# Changing a minibinder against a Staphylococcus VOC family protein

The target is a VOC family protein from Staphylococcus: MKFSPYLQLNGDTKEAIEFYENVFGARKLGVMTFGDIPTSPDFPLPPNVDHLVAHASIEIDGSTIMLADTFPGQPSEEGNLVIICITLDDKEQAHEIFEALAEDGQVEMPIAETSFSPAFGVVKDKFGVRFQIYTELNE

The starting binder: SKEIRKRSKEIAKRLYEFLKKNKSFFSDYEIKKFEKIFKKFAKSDDEEELSLLYLLGGVLDMEYVSDELKAGVIFPLSRYMISLYNKNRNF

Predicted structure:
Amino acid sequence: MKFSPYLQLNGDTKEAIEFYENVFGARKLGVMTFGDIPTSPDFPLPPNVDHLVAHASIEIDGSTIMLADTFPGQPSEEGNLVIICITLDDKEQAHEIFEALAEDGQVEMPIAETSFSPAFGVVKDKFGVRFQIYTELNE
Amino acid sequence: SKEIRKRSKEIAKRLYEFLKKNKSFFSDYEIKKFEKIFKKFAKSDDEEELSLLYLLGGVLDMEYVSDELKAGVIFPLSRYMISLYNKNRNF
Repeated sequence: MKFSPYLQLNGDTKEAIEFYENVFGARKLGVMTFGDIPTSPDFPLPPNVDHLVAHASIEIDGSTIMLADTFPGQPSEEGNLVIICITLDDKEQAHEIFEALAEDGQVEMPIAETSFSPAFGVVKDKFGVRFQIYTELNE
Repeated sequence: SKEIRKRSKEIAKRLYEFLKKNKSFFSDYEIKKFEKIFKKFAKSDDEEELSLLYLLGGVLDMEYVSDELKAGVIFPLSRYMISLYNKNRNF
């Protein structure tokens, strides 16, 4: 049994994948756009849909994140119930990732030392995805 | 047309068979709901509904694509089709 976040974005999944490749060193496992799908001449795909991501998966250090673009007319909405927790053991890397995620995003809790973590923070990135950064205690 | 109706029925059958083959991705409840929506769209005169069904048929036709990746497209689009059908019924 595995749990994987599935991000339903509003048309910017390609950009999000590139961003996560840069920030996390994510690797594409597979990307399918609506334009990749064979179509019937009787039912051509609208031209502005063919670049949207129908499904994608990326891998970050053994973890999988799935992504797709919602179909036009079905925008996803941000909630506050779920946050993706990033757990790592290097506070310098935690600061680097946090600062990268904060670019054009919103800092919800500035990254700082706490009683339980050398570097802990909460940030919403420019795609509206919330991350909690938790650095494990040394040793 | 008769050809479109025949193709639509075939696509709905192939989608149902795909769901049954891939029960690790689809619950019995979802398979039942999705089968119903595929049949409804296969009988539809609405171009948008038919185009969505044909798009799923295109996913099934993709070569060198795993069933896992195909399921990753089919699942959310099938849920969208249910939502669209309910919206068109005007609650």

All structures and outcomes here are computed rather than measured, with each change judged by how a prediction model scores the interface.

## R7->K + K33->A

The first mutant, R7->K + K33->A, scores about level with the starting design. Binder R7, in helix 1, only grazes target S40, and lysine there finds no lasting contact. Position 33, in helix 2, has no stable partner on the target as either lysine or alanine. The starting design remains the incumbent.

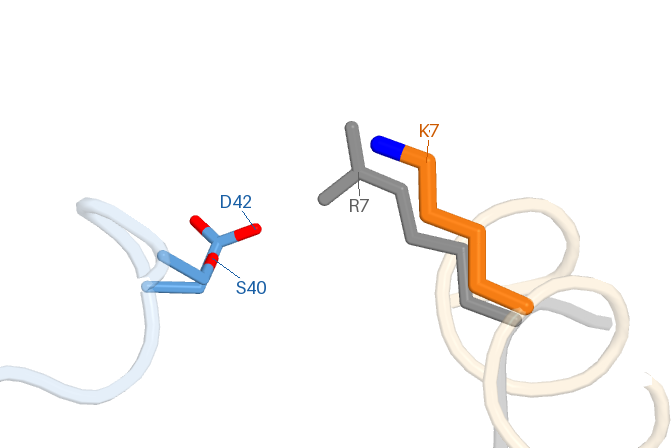
R7->K near target S40 and D42, with the old side chain in gray, the new one in orange and target residues in blue. The close-ups each come from a single predicted structure, whose polar contacts are dashed; some don't hold up in repeat predictions, and the text doesn't count them.

## R7->Q + G72->V

With R7->Q + G72->V, the prediction hardly moves, and neither change is kept. Glutamine drops the faint contact with target S40. In binder helix 4, G72 hydrogen bonds through its backbone to target Y6 and H55, whereas valine rests against those rings. Packing may compensate for the lost bonds, though several other contacts shift too.

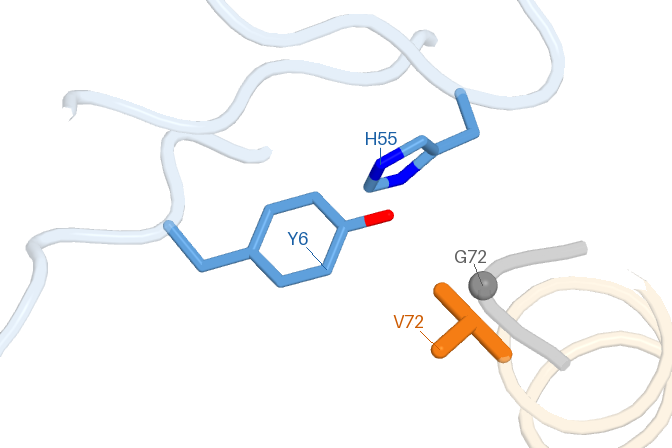
G72->V beside target Y6 and H55.

## R7->E + L50->F

R7->E + L50->F is inferior by the score. Binder L50, in helix 3, lies against target F43 in the incumbent, but the mutant cannot be placed reliably, so its contacts offer no explanation. The larger ring might crowd F43, or the charge reversal at position 7 might be unwelcome near target D42.

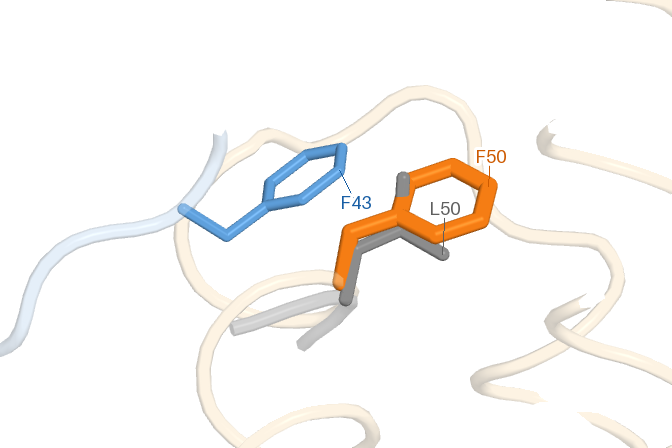
L50->F next to target F43.

## G58->F + L77->Y

G58->F + L77->Y comes out far behind in the prediction. Binder G58 lightly touches target I37 and P38, while L77 sits against target F34 and F71. Both changes put large rings where space may be limited. The mutant has no dependable docked arrangement, so crowding is only a guess.

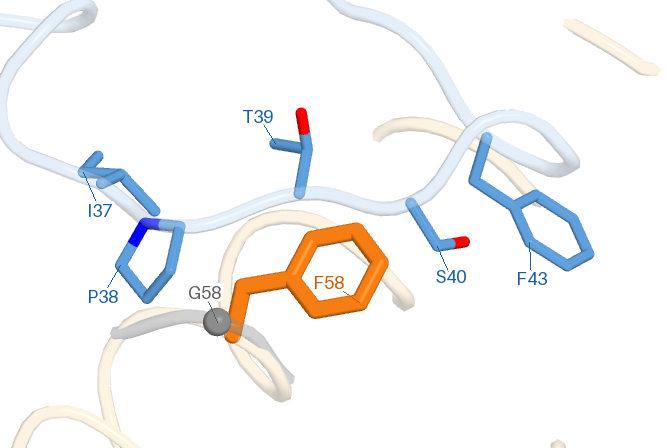
G58->F with target I37, P38, T39, S40 and F43.

## Y54->I + S83->Y

The score finds Y54->I + S83->Y inferior to the incumbent. Binder Y54 leans on target S40 and F43, and S83 just reaches target Q74. The mutant removes a ring from the first site and adds one at the second, but its placement is too uncertain to show which matters.

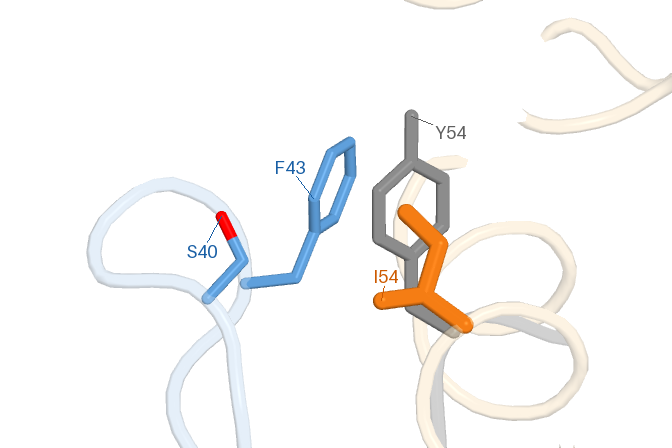
Y54->I alongside target S40 and F43.

## V59->L + P76->H

V59->L + P76->H comes out far ahead in the prediction and becomes the incumbent. In helix 3, the longer leucine keeps valine's contact with target I37 and also reaches M32. In helix 4, proline only brushes target Y6, whereas histidine nestles against target A54, A68 and F71 and hydrogen bonds to the backbone of D69.

Histidine offers a flat face for nonpolar neighbors and ring nitrogens for hydrogen bonding, which plausibly suits this mixed site. Removing proline may also relax the helix. Nearby, binder V65, L69 and F75 pick up target M32, G30 and Y6, respectively, while a few other contacts lapse. The credit belongs to the pair, since neither change is tested alone.

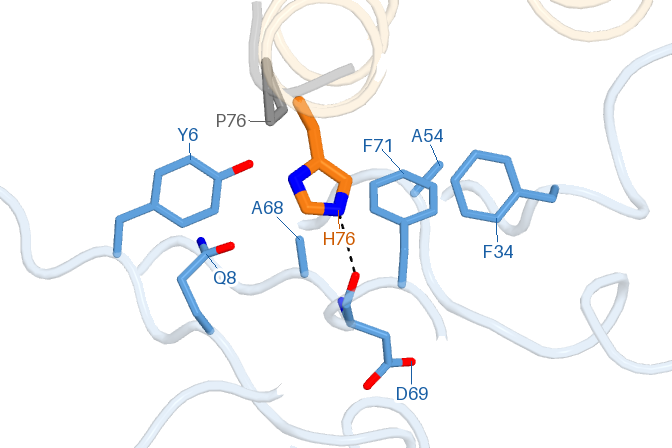
P76->H among target Y6, A54, A68, D69 and F71.

## L69->F + H76->S

Against the new incumbent, L69->F + H76->S is inferior by a wide margin. Phenylalanine keeps binder L69's contacts with target G30, M32 and H55 and adds V31. Serine hydrogen bonds to target Y6 but gives up histidine's packing and its bond to D69. An underfilled site is a plausible cause, although the bulk at position 69 may also cost something.

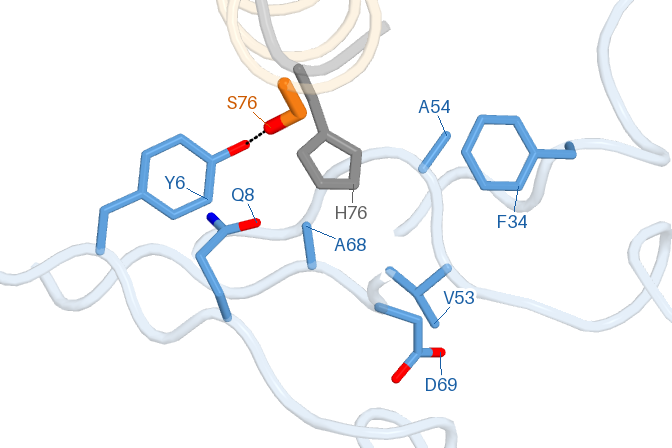
H76->S with target Y6, A54, A68 and D69.

## F34->Y + Y64->D

F34->Y + Y64->D roughly ties with the incumbent, which stays. Binder positions 34, in helix 2, and 64, in a loop, make no persistent contact with the target before or after. That probably explains why even a new negative charge has so little effect.

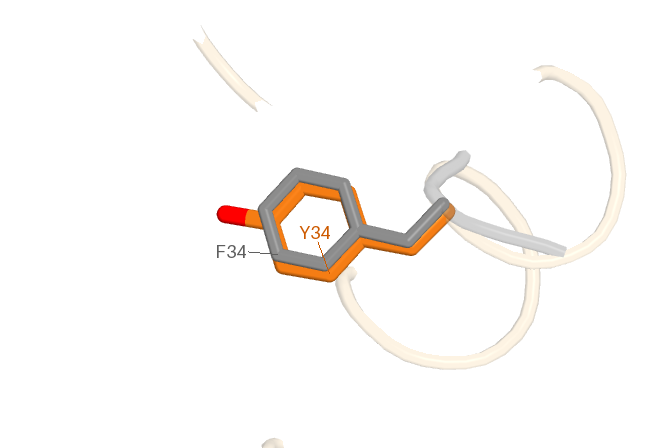
The binder's F34->Y, with no target residue close enough to draw.

## S51->R + Y54->W

S51->R + Y54->W is superior by the score, and both changes carry forward. These helix 3 positions face a target loop. Arginine keeps serine's contact with target F43 and adds a hydrogen bond to the backbone of P44. Tryptophan covers target S40 as well as F43, where the outgoing incumbent's tyrosine rests only on F43. Binder E47 also gains contact with F43.

A long hydrogen bond donor and a broader ring may together hold this loop better, though their contributions cannot be separated.

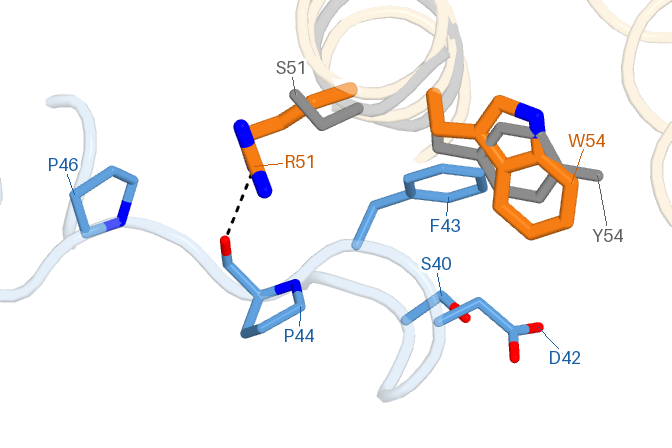
S51->R + Y54->W beside target S40, D42, F43, P44 and P46.

## L69->F + H76->Y

The prediction puts L69->F + H76->Y far behind the updated incumbent. Phenylalanine again adds target V31. Tyrosine preserves the bond to the target's D69 backbone, but lies against Q8, F34 and T70 instead of A54, A68 and F71, perhaps because it is too long for histidine's niche. Keeping that bond is not enough here. Both mutants carrying L69->F also lose the contact between binder V73 and target M32, so phenylalanine remains a suspect.

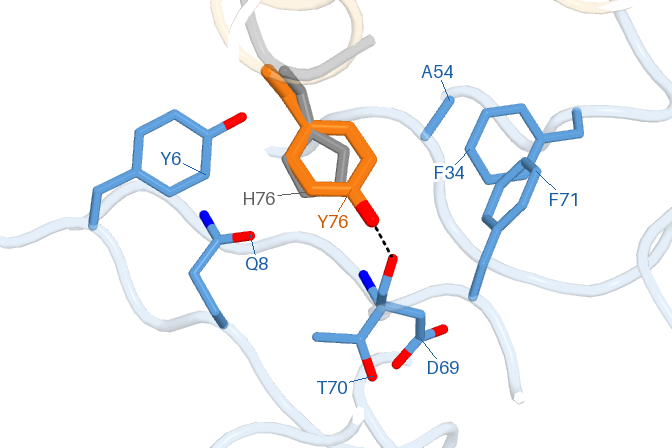
H76->Y among target Q8, F34, D69, T70 and F71.

## M62->K + H76->P

M62->K + H76->P is far inferior by the score. Lysine, in the binder loop after helix 3, retains target M32 and P38 and adds packing and a backbone hydrogen bond at target D36. Proline touches only target Y6, forfeiting all of histidine's partners. Since binder L59 is still present, this suggests that histidine matters to the earlier gain, with the lysine as a confounder.

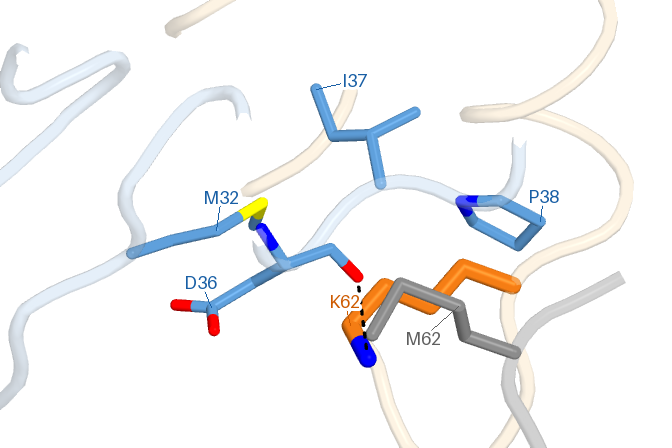
M62->K near target M32, D36, I37 and P38.

## I4->V + H76->Q

I4->V + H76->Q comes out behind. In helix 1, valine still meets target F43 as isoleucine does. Glutamine keeps target A68, touches Y6 and hydrogen bonds to Q8, but loses A54, F71 and the bond to D69. A flexible amide seems an incomplete substitute for histidine's ring, though the shorter valine may contribute.

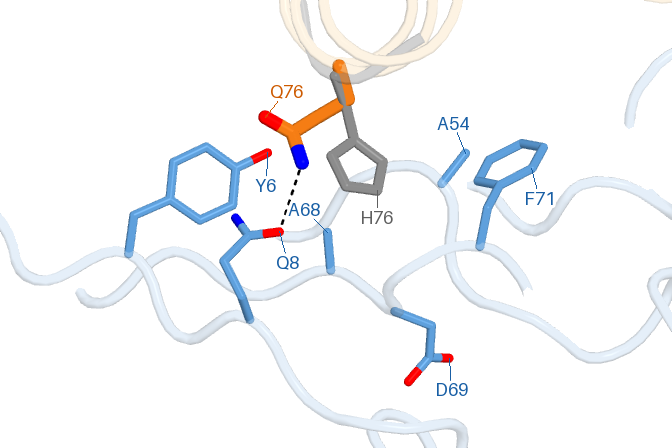
H76->Q with target Y6, Q8, A54, A68, D69 and F71.

## M62->F + Y80->L

For M62->F + Y80->L, the score is far inferior. Phenylalanine keeps methionine's partners, target M32 and P38. Leucine, in helix 4, stays on target F71 but trades Q74 for T70. Elsewhere, binder L55 loses target L45, and binder L69 loses target G30 and H55. These scattered losses suggest that the altered shapes disturb how the whole binder sits.

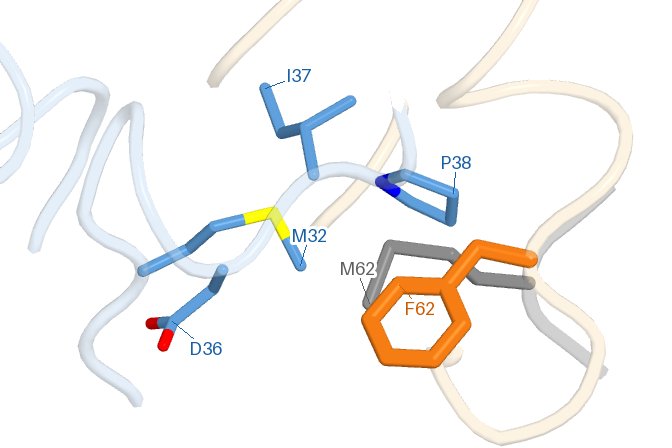
M62->F beside target M32, D36, I37 and P38.

## L69->I + K87->A

L69->I + K87->A falls behind in the prediction. Leucine spans target G30, M32 and H55, while isoleucine holds only M32. Alanine also removes a glancing contact with target G73. Leucine and isoleucine are the same size, so branching closer to the backbone may be what limits the reach across these target strands.

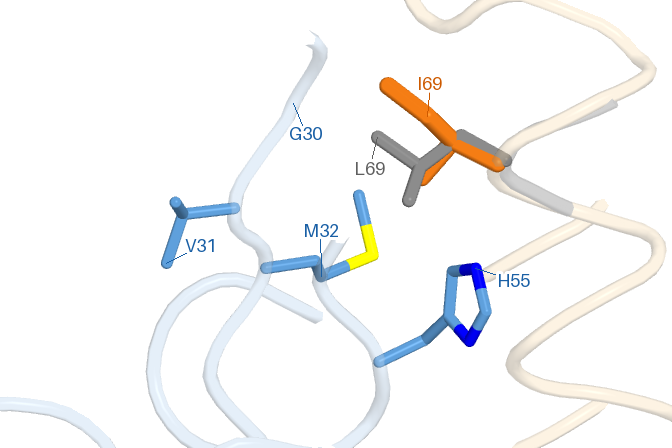
L69->I with target G30, V31, M32 and H55.

## W54->Q + L77->V

W54->Q + L77->V finishes about even with the incumbent and is not adopted. Glutamine keeps target F43 but loses S40, and valine keeps target F34 but loses F71. The thinner contacts do not explain the tie. It does suggest that binder position 54 can do without a ring, which cautions against crediting tryptophan alone for the earlier gain.

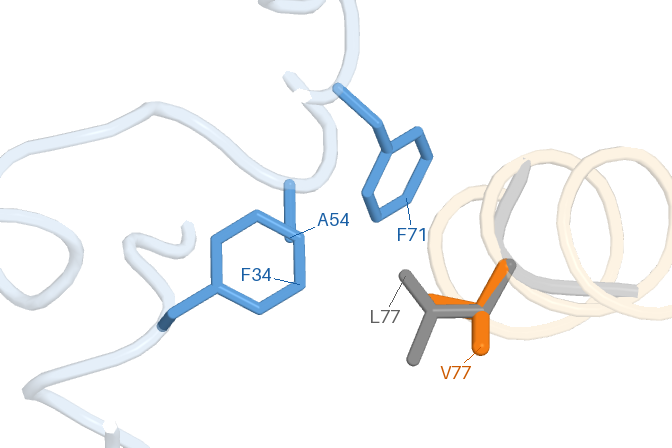
L77->V near target F34, A54 and F71.

## G58->L + L84->S

By the score, G58->L + L84->S is inferior. Where glycine skims target I37 and P38, leucine presses on T39 and S40. Binder position 84 stays in marginal contact with target Q74. The added packing brings no net benefit, perhaps because bulk at 58 displaces the target loop, as it might with G58->F. Serine could also weaken helix 4.

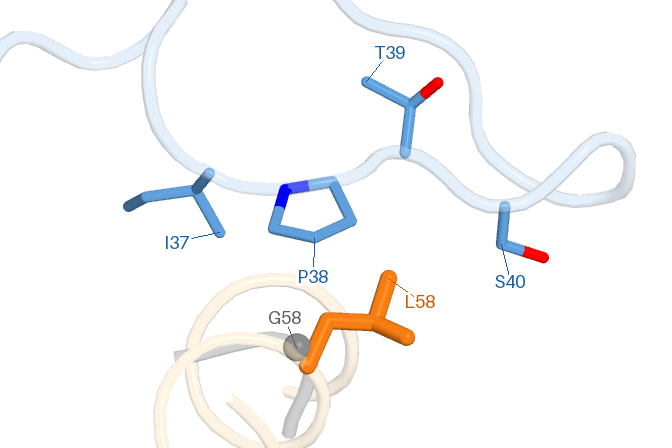
G58->L alongside target I37, P38, T39 and S40.

## V73->Q + H76->L

V73->Q + H76->L lands far behind in the prediction. No trustworthy placement emerges, so only the old contacts offer clues. Glutamine brings a polar group to where binder V73 meets nonpolar target M32 and A54, and leucine's side chain cannot reproduce histidine's hydrogen bond to target D69. Either could be costly.

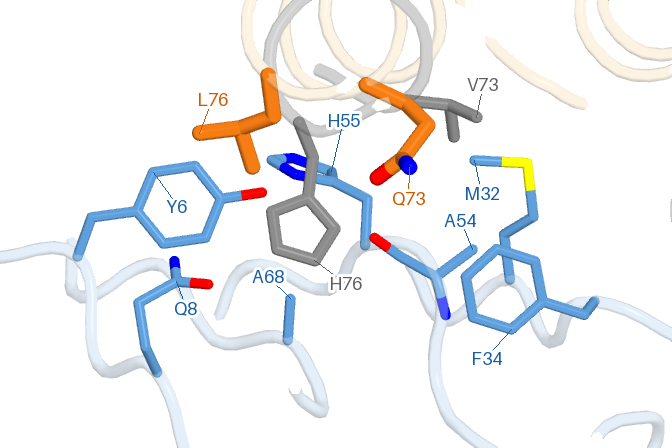
V73->Q + H76->L among target Y6, M32, A54, H55 and A68.

## H76->S + Y80->F

H76->S + Y80->F proves inferior by the score. Phenylalanine preserves tyrosine's contacts with target F71 and Q74. Serine hydrogen bonds to the backbone of target A54, but again loses histidine's packing and its bond to D69. This points toward position 76 without isolating it.

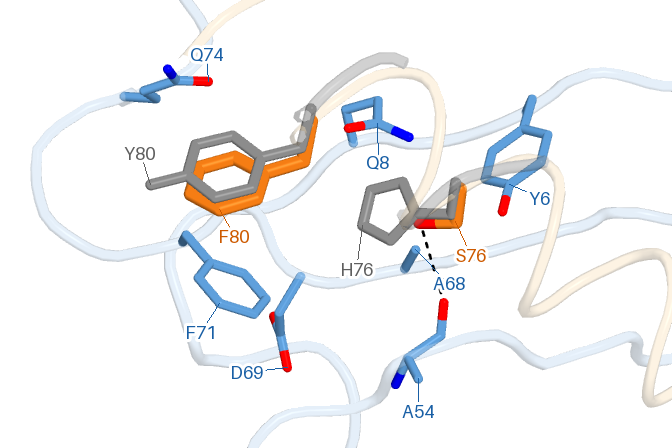
H76->S + Y80->F with target A54, A68, D69, F71 and Q74.

## The final design: S51->R + Y54->W + V59->L + P76->H

The best design carries these four changes: SKEIRKRSKEIAKRLYEFLKKNKSFFSDYEIKKFEKIFKKFAKSDDEEELRLLWLLGGLLDMEYVSDELKAGVIFHLSRYMISLYNKNRNF

It comes out far ahead of the starting binder, and its interface is predicted with confidence.

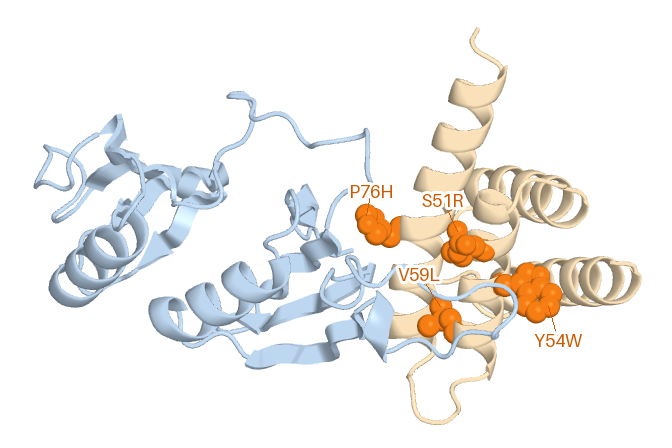
The whole final complex, with the target in pale blue, the binder in pale orange and side chains that differ from the start as orange spheres.

## What this target wants from a binder

The predictions favor a helix 4 that lays nonpolar side chains across the target's strands, with histidine at position 76. That compact polar ring both packs against target A54, A68 and F71 and bonds to the backbone of D69. Every mutant replacing it falls behind, though always alongside a second change. Around it, the favored binder has leucine at 69 against target G30, M32 and H55, a small hydrophobic residue at 73 against M32 and A54, and tyrosine at 80 against F71 and Q74.

Along helix 3 and the following loop, the predictions favor flexible hydrophobic residues: binder L55, L59 and M62 together cover target M32, F34, I37 and P38. Binder I4, L50, R51 and W54 gather around target F43, with arginine also reaching the backbone of P44. Positions 54 and 77 tolerate smaller residues in the one pairing tested, and changes away from the interface make little difference.

The changes to avoid, judging from paired mutants, are bulk at binder position 58, phenylalanine or isoleucine at 69, and giving up H76. Extra contacts alone do not ensure better predicted binding. The predictions favor side chains whose shape and hydrogen bonding fit their site while leaving their neighbors well seated.